Target, phage protein from Lactobacillaceae (possibly one domain of it): MSDDELLLILKTNLGISSTTRDTYLKPLLKSTRDELVNQKGIPVDDVTSEMFLVDLTAFRYRNRGEGVMPRNLAYRLHNLMIHRQGEQSRAASTDGGGD
Starting design, a 91-residue minibinder: SDELEVIKATIKAIARFAKKIIKEIKKAKENGEDPDELIDNLENLKRLRNLILDRIKKSPNFSPEDKRELIKEIEEGWAEVFKEEEKELLQ

Predicted structure:
């Protein structure tokens, strides 16, 4: 899914039907994606991580970027990170077999 | 109108995302992985579809004829999602 398509889904989640908030929502979605990619090692390239990105961005919008991540989102983040560690381990074994 | 085209694009995006999730649920089941998070995500997309339908029905910005046409288009576009769900996930 493109960020433009994810933005449409995010806005539906938030109950927003206009474009007046797009100048705030687009950067929020992008910064949230960048955090997942650069700080958590989650490339946001599958449906599970894309849906998590949307839900986390919605949470941040509703809570003005503050507050403790809800337990369900923290659980989903933990699972995404575990899944990535498993993929990285398998990929390193396959690609780095000359170790 | 621009609002009409945005709603159409939104429904198409949600439907496309739902189809991708259905494929991943099938794959998770085949791999012995737990599909519950994917199933929850699919149900959330269905809820978003229903929210959009409700907004269309209640909107003062569309004529009754435009509402009927838009709802019909949405239902027709989502018929494939429900058919794929039945085929791949239920039977």
């Amino acid at each position: 899914m493109s960020d433009d398509e994810l933005l449409l889904i995010l806005k539906t989640n938030l109950g927003i039907s206009s474009t007046t908030r797009d100048t705030y929502l687009k950067p929020l979605l992008k910064s949230t994606r960048d955090e997942l990619v650069n700080q958590k090692g989650i490339p946001v390239d599958d449906v599970t991580s894309e849906m998590f990105l949307v839900d986390l961005t919605a949470f941040r919008y509703r809570n003005r970027g503050e507050g403790v991540m809800p337990r369900n989102l923290a659980y989903r983040l933990h699972n995404l990170m575990i899944h990535r560690q498993g993929e990285q381990s398998r990929a390193a074994s396959t690609d780095g077999g000359g170790d | 109108s621009d609002e009409l085209e945005v709603i159409k694009a939104t429904i198409k995006a949600i439907a496309r995302f739902a189809k991708k999730i259905i494929k991943e649920i099938k794959k998770a089941k085949e791999n012995g992985e737990d599909p519950d998070e994917l199933i929850d995500n699919l149900e959330n997309l269905k809820r978003l579809r229903n929210l959009i339908l409700d907004r269309i029905k209640k909107s003062p910005n569309f004529s009754p004829e435009d509402k009927r046409e838009l709802i019909k288009e949405i239902e027709e576009g989502w018929a494939e999602v429900f058919k794929e769900e039945e085929k791949e996930l239920l039977q």

The binder met the target mainly through its first two helices. On the target, the site combined a greasy patch (M1, L6, L8, I9, V47 and M51) with acidic residues (E5, D45, D46 and E50), the basic K11, and a polar stretch running from T12 through the loop G15 to T19. In the starting design, binder F17 in helix 1 lay against M1, I9, V47, E50 and M51, while R16 formed a salt bridge with E5. From helix 2, E37 paired with target R76, L45 sat against M51, L48 and I52 covered T12, and R55 reached the backbone of T12. All structures here are computed, and each effect was inferred by comparing how a structure prediction model rated the interfaces; nothing was measured.

The first step combined three mutations, I14->V/K20->S/E37->L, and the modelled interface deteriorated sharply. In the starting design, I14 only brushed I9 and T12, K20 lay along V47, and E37 touched T48 as well as pairing with R76. The model found no reliable placement for the variant, so its new contacts cannot be read. Leucine has no charge to offer R76, which may have contributed, but the three mutations cannot be separated. The starting design remained the working design.

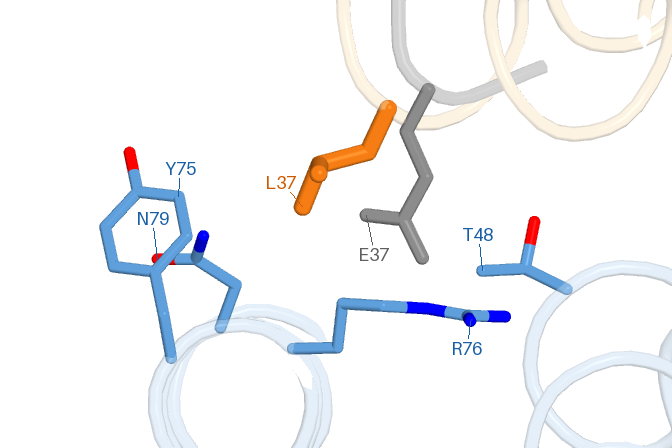
Close-up of E37->L, with target residues T48, Y75, R76 and N79 in blue, the old side chain in gray and the new one in orange. These views use one predicted model apiece and draw its polar contacts as dashes; the text counts only contacts that most of the models share.

The second step, R16->K/F17->L, left the predicted binding essentially unchanged. Both residues sit in helix 1. K16 kept the salt bridge with target E5 and added contact with M1; L17 still covered M1, I9, V47 and M51 but lost E50. The likely reason is that charge was preserved at one position and greasy character at the other. With no gain to keep, the working design stayed as it was.

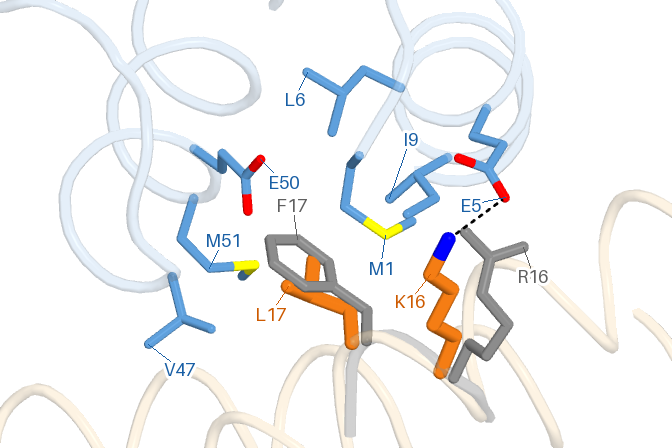
Close-up of R16->K/F17->L, with target residues M1, E5, L6, I9, V47, E50 and M51.

The third step was E24->N/E37->V/R55->F, and it ranked far worse. Binder E24 had rested on V47, E37 had paired with R76, and R55, toward the end of helix 2, had bonded to the backbone of T12 and lain against G15. No dependable pose emerged. Valine and phenylalanine cannot replace the charged groups they displaced, a plausible cause, although the share of each mutation is unknown. The variant was dropped.

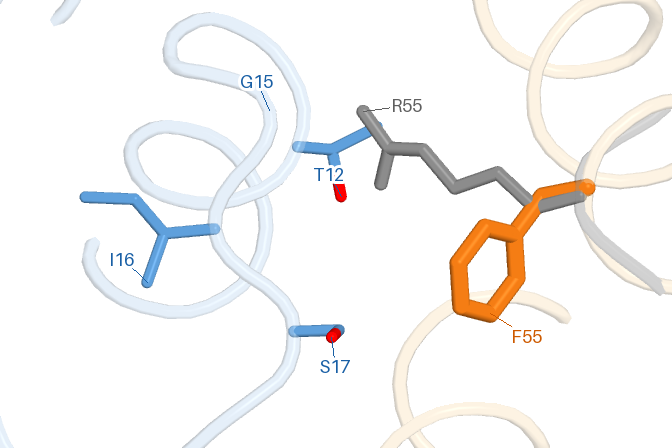
Close-up of R55->F laid onto the earlier design's pose, with target residues T12, G15, I16 and S17.

Next came A9->N/R16->N/F17->Y, which was predicted to bind much more weakly. A9 had made only slight contact with L8, whereas R16 held E5 and F17 filled the greasy patch. Again the model could not settle on an arrangement. Asparagine carries no charge to pair with E5, and this may have mattered; whether tyrosine's added hydroxyl also hurt cannot be told from this combination. The starting design was retained.

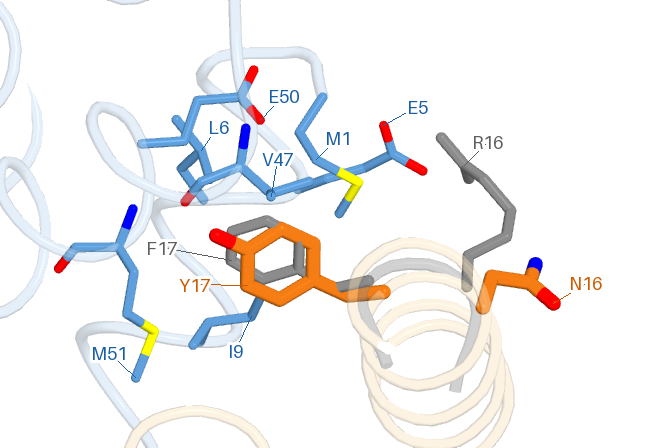
Close-up of R16->N/F17->Y laid onto the earlier design's pose, with target residues M1, E5, L6, I9, V47, E50 and M51.

The fifth step, E3->D/V6->E/D40->E, improved the modelled interface. Residues 3 and 40 had no steady contact with the target before or after. V6, near the start of helix 1, had only grazed L8; E6 lay firmly against L8 and formed a salt bridge with K11. R16 also gained contact with M1. The new pairing of opposite charges is the most visible explanation, though the mutations were not tested apart. All three entered the working design.

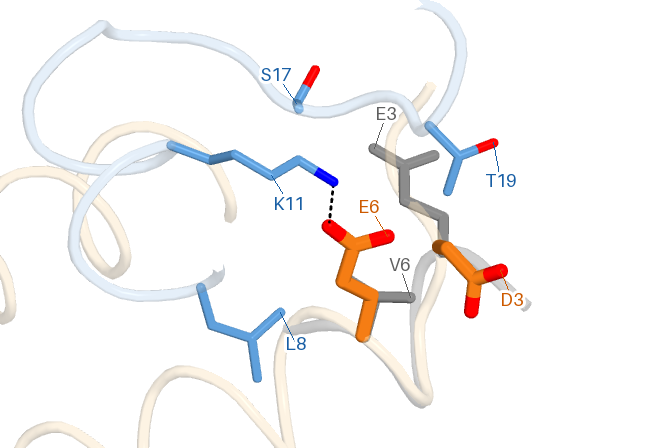
Close-up of E3->D/V6->E, with target residues L8, K11, S17 and T19.

From there, R16->Y/E37->Q/R55->I ranked far worse. In the working design R16 paired with E5 and touched M1, E37 paired with R76, and R55 now lay against S17. All three replacements are uncharged, so the loss of both salt bridges may explain the drop, but the variant had no trustworthy pose in which to check this. It was not carried forward.

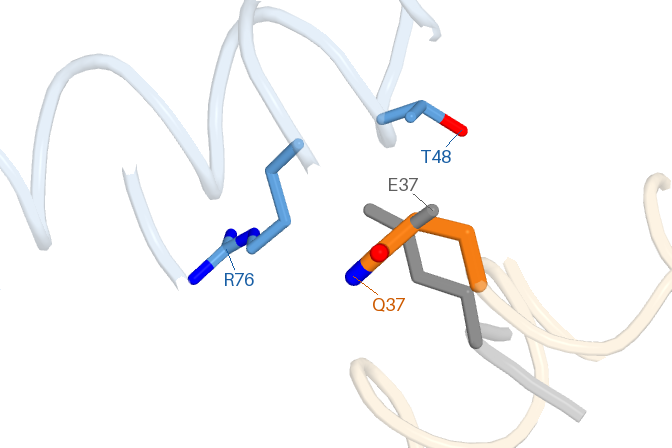
Close-up of E37->Q, with target residues T48 and R76.

The pair L51->N/R55->L also brought a large predicted loss. Both residues are in helix 2, but L51 had no steady target contact, while R55 rested on S17. Suspicion therefore falls on R55->L, which puts a greasy side chain beside a polar serine. That remains an inference, since the two changed together and the model gave no clear placement. The working design did not change.

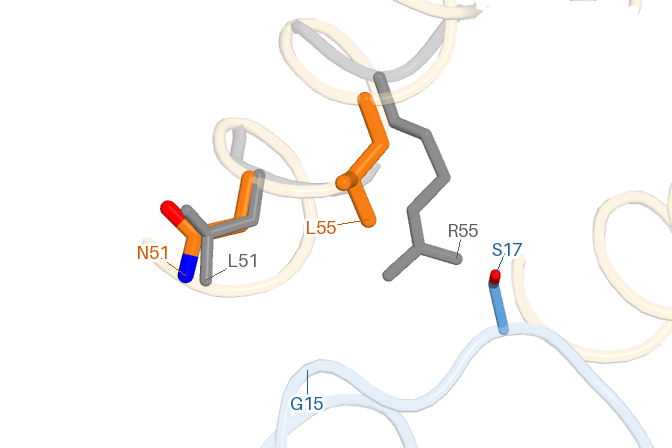
Close-up of R55->L/L51->N, with target residues G15 and S17.

The eighth step, E6->D/F17->N/E37->Q, was predicted to bind far more weakly. E6 had paired with K11, F17 had spanned M1, L6, I9, V47, E50 and M51, and E37 had paired with R76. No stable arrangement was predicted. Asparagine is small and polar, a poor match for that largely greasy patch, and this probably contributed; the other two mutations may have too. The earlier residues were kept.

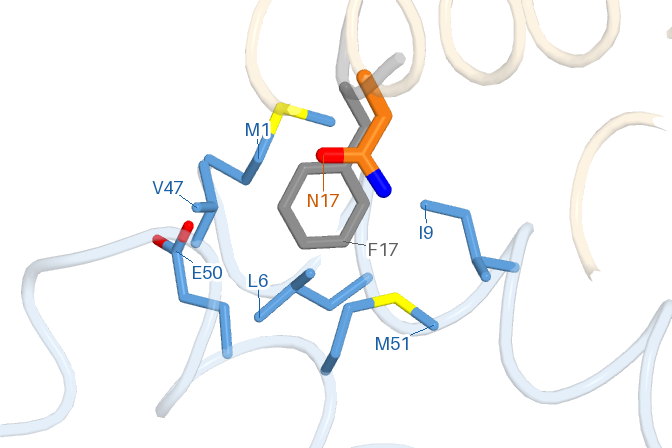
Close-up of F17->N laid onto the earlier design's pose, with target residues M1, L6, I9, V47, E50 and M51.

With T10->Q/L51->N, the modelled interface improved. T10, in helix 1, had touched only L8. Q10 kept that contact, reached T12, and formed hydrogen bonds to T12 and to the backbone of I16. Nearby, D2 and E6 now touched S17, and D3 formed a backbone-to-backbone hydrogen bond with it, while E6 left L8 and A13 left E5. N51 still had no steady contact, so glutamine's longer, polar side chain is the likelier source of the gain. Both mutations joined the working design.

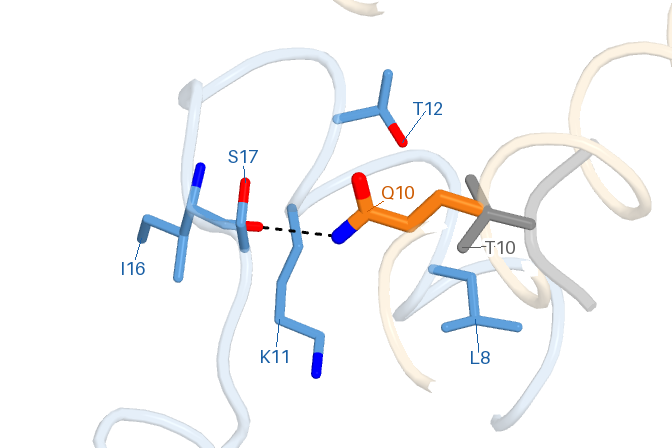
Close-up of T10->Q, with target residues L8, K11, T12, I16 and S17.

The tenth step, I14->S/I21->A, also ranked better. Both mutations shortened side chains in helix 1: S14 merely grazed I9, where I14 had covered I9 and T12, and A21 still touched V47. The clearest gains lay elsewhere. K20 formed a salt bridge with E50 and a hydrogen bond to the backbone of D45, and F17 reached L6. In exchange, K20 left M1, E37 lost its pairing with R76, and L48 left N13. The smaller side chains may have made room for these shifts, but which mutation did so is unresolved. Both were carried forward.

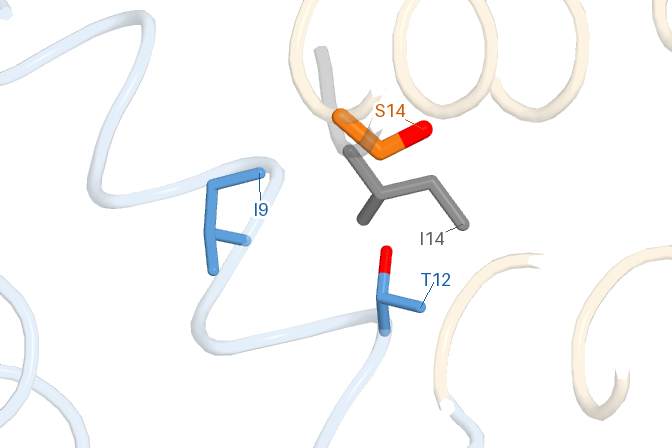
Close-up of I14->S, with target residues I9 and T12.

Then E6->K/E24->F was tried, and the modelled interface deteriorated badly. E6 had paired with K11 and touched S17 and S18; E24 had lain against D46 and V47 and bonded to the backbone of V47. Lysine at position 6 would set like charges against each other at K11, a probable penalty. How much phenylalanine added is unknown, as the variant's placement was unreliable. The working design stood.

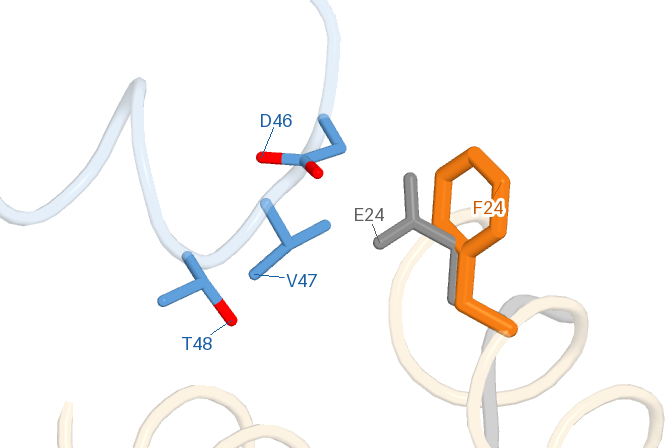
Close-up of E24->F laid onto the earlier design's pose, with target residues D46, V47 and T48.

R16->K/F17->L was repeated in the new background, and once more the predicted binding barely moved. K16 held the salt bridge with E5 and touched M1. L17 kept M1, I9 and V47 but gave up L6, E50 and M51, and L38 in helix 2 left V47. New contacts from A13 to I9 and from K20 to D46 may have offset those losses. The pair was not adopted.

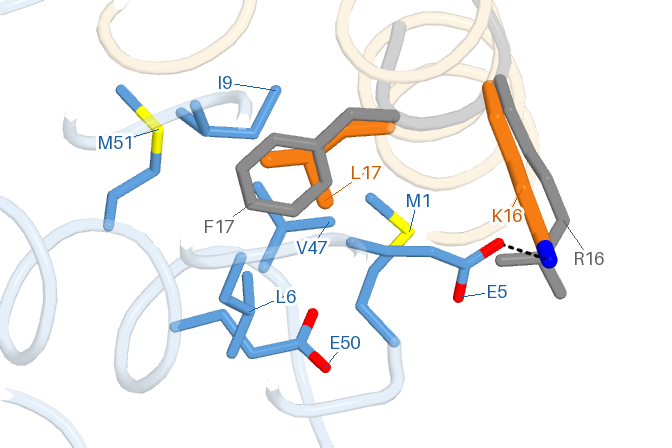
Close-up of R16->K/F17->L in the later design, with target residues M1, E5, L6, I9, V47, E50 and M51.

The combination D3->T/Q10->W/A21->L ranked far worse. D3 had its backbone bond with S17, Q10 its bonds to T12 and the backbone of I16, and A21 its light contact with V47. Tryptophan and leucine are both much bulkier than the residues they replaced, so crowding is a reasonable guess, but no usable pose confirmed it. The variant was set aside.

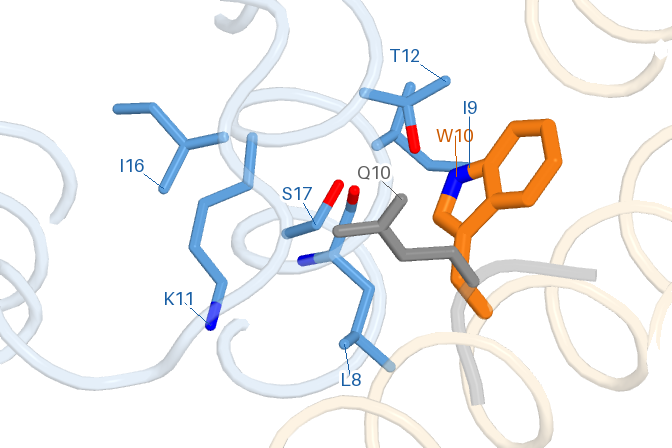
Close-up of Q10->W laid onto the earlier design's pose, with target residues L8, I9, K11, T12, I16 and S17.

Q10->L/F17->K fared no better: it was predicted to bind much more weakly. Leucine could still have touched L8 but cannot form glutamine's side-chain hydrogen bonds, and lysine brought a charge to the greasy patch that F17 had covered. Either change could account for the loss, and the model offered no firm placement to decide between them. The working design was unchanged.

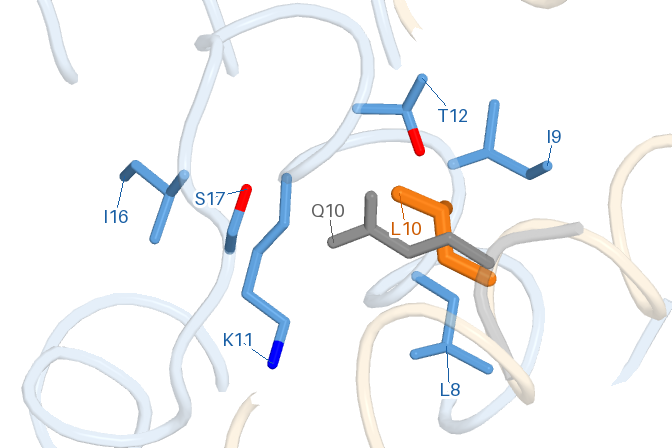
Close-up of Q10->L laid onto the earlier design's pose, with target residues L8, I9, K11, T12, I16 and S17.

With Q10->N/E24->K, the modelled interface again deteriorated sharply. Asparagine carries the same amide as glutamine on a shorter side chain, and may not have reached T12 and I16. At position 24, a basic residue replaced the acid that had bonded to the backbone of V47. The pose was too uncertain to show which change mattered more, and neither was kept.

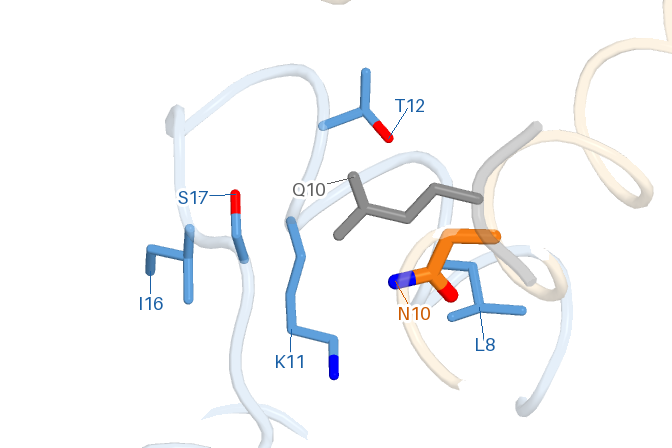
Close-up of Q10->N laid onto the earlier design's pose, with target residues L8, K11, T12, I16 and S17.

E24->L/L48->I also ranked far worse, this time with a readable pose. L24 still touched V47 but lost D46 and the hydrogen bond to the backbone of V47, which a greasy side chain cannot make. I48 stayed on T12 just as L48 had, so position 24 looks the likelier culprit. R16 also lost some of its contact with E5, and K20 its bond to the backbone of D45. The working design was retained.

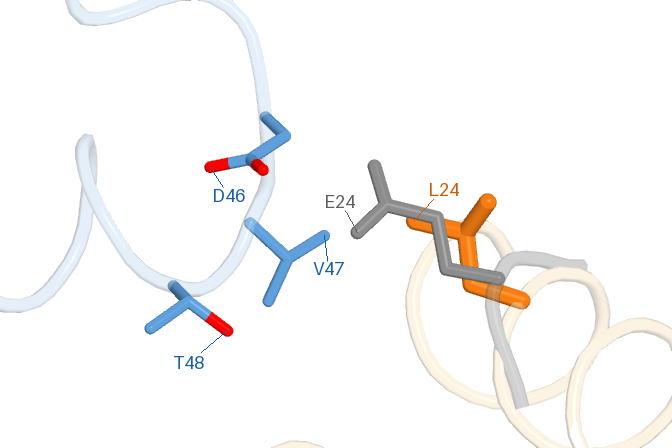
Close-up of E24->L, with target residues D46, V47 and T48.

The step K20->E/E37->Q/L45->I left the predicted binding about level. E20 gave up the salt bridge with E50 and the bond to the backbone of D45, keeping only a faint touch on V47. Q37 lost T48, while I45 held M51. F17 also left L6 and L38 left V47; N44 gained M51 and L48 gained N13. An acid facing E50 would be expected to cost something, and the contacts do not fully explain why the total held. The mutations were not adopted.

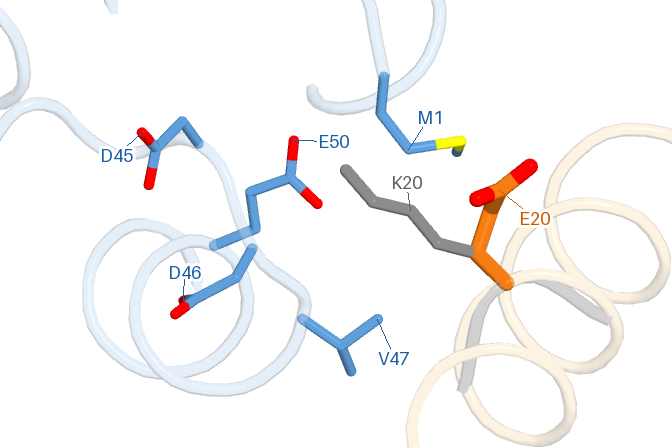
Close-up of K20->E, with target residues M1, D45, D46, V47 and E50.

The best design overall was therefore the one reached with I14->S/I21->A, which also carried E3->D/V6->E/D40->E and T10->Q/L51->N. It ranked far better than the starting design, and its interface was modelled with confidence.

Final design: SDDLEEIKAQIKASARFAKKAIKEIKKAKENGEDPDELIENLENLKRLRNNILDRIKKSPNFSPEDKRELIKEIEEGWAEVFKEEEKELLQ

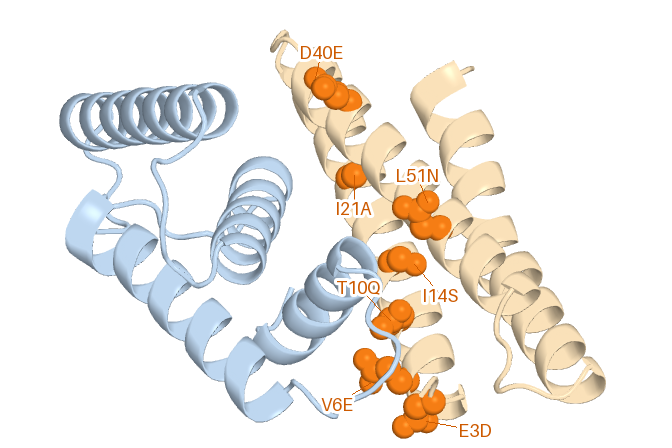
The whole final complex, with the target in pale blue, the binder in pale orange, and the side chains that differ from the starting design as orange spheres.

The predictions favor a binder that lays a greasy strip along helix 1 and surrounds it with well-placed polar and charged groups. Position 17 wants a greasy side chain against M1, I9 and V47: phenylalanine and leucine ranked alike, whereas combinations bringing in tyrosine, asparagine or lysine fell sharply. Position 16 wants a positive charge for E5, with arginine and lysine interchangeable. Position 10 favors glutamine, which reaches T12 and the I16 backbone; tryptophan, leucine and asparagine all appeared in failed combinations. Glutamate suits position 6, opposite K11, and position 24, beside the V47 backbone, where none of four replacements held up. In helix 2, arginine at 55 is best left alone, since every greasy substitute coincided with a large loss, and greasy residues at 45 and 48 serve M51 and T12. Small residues at 14 and 21 were compatible with the best interface. Positions 20 and 37 are less clear: changes there accompanied both heavy losses and no change at all. What to avoid is greasy bulk in place of the polar contacts, and polar or charged groups in the patch under F17. Because most mutations were tried together, these remain computed tendencies rather than proven rules.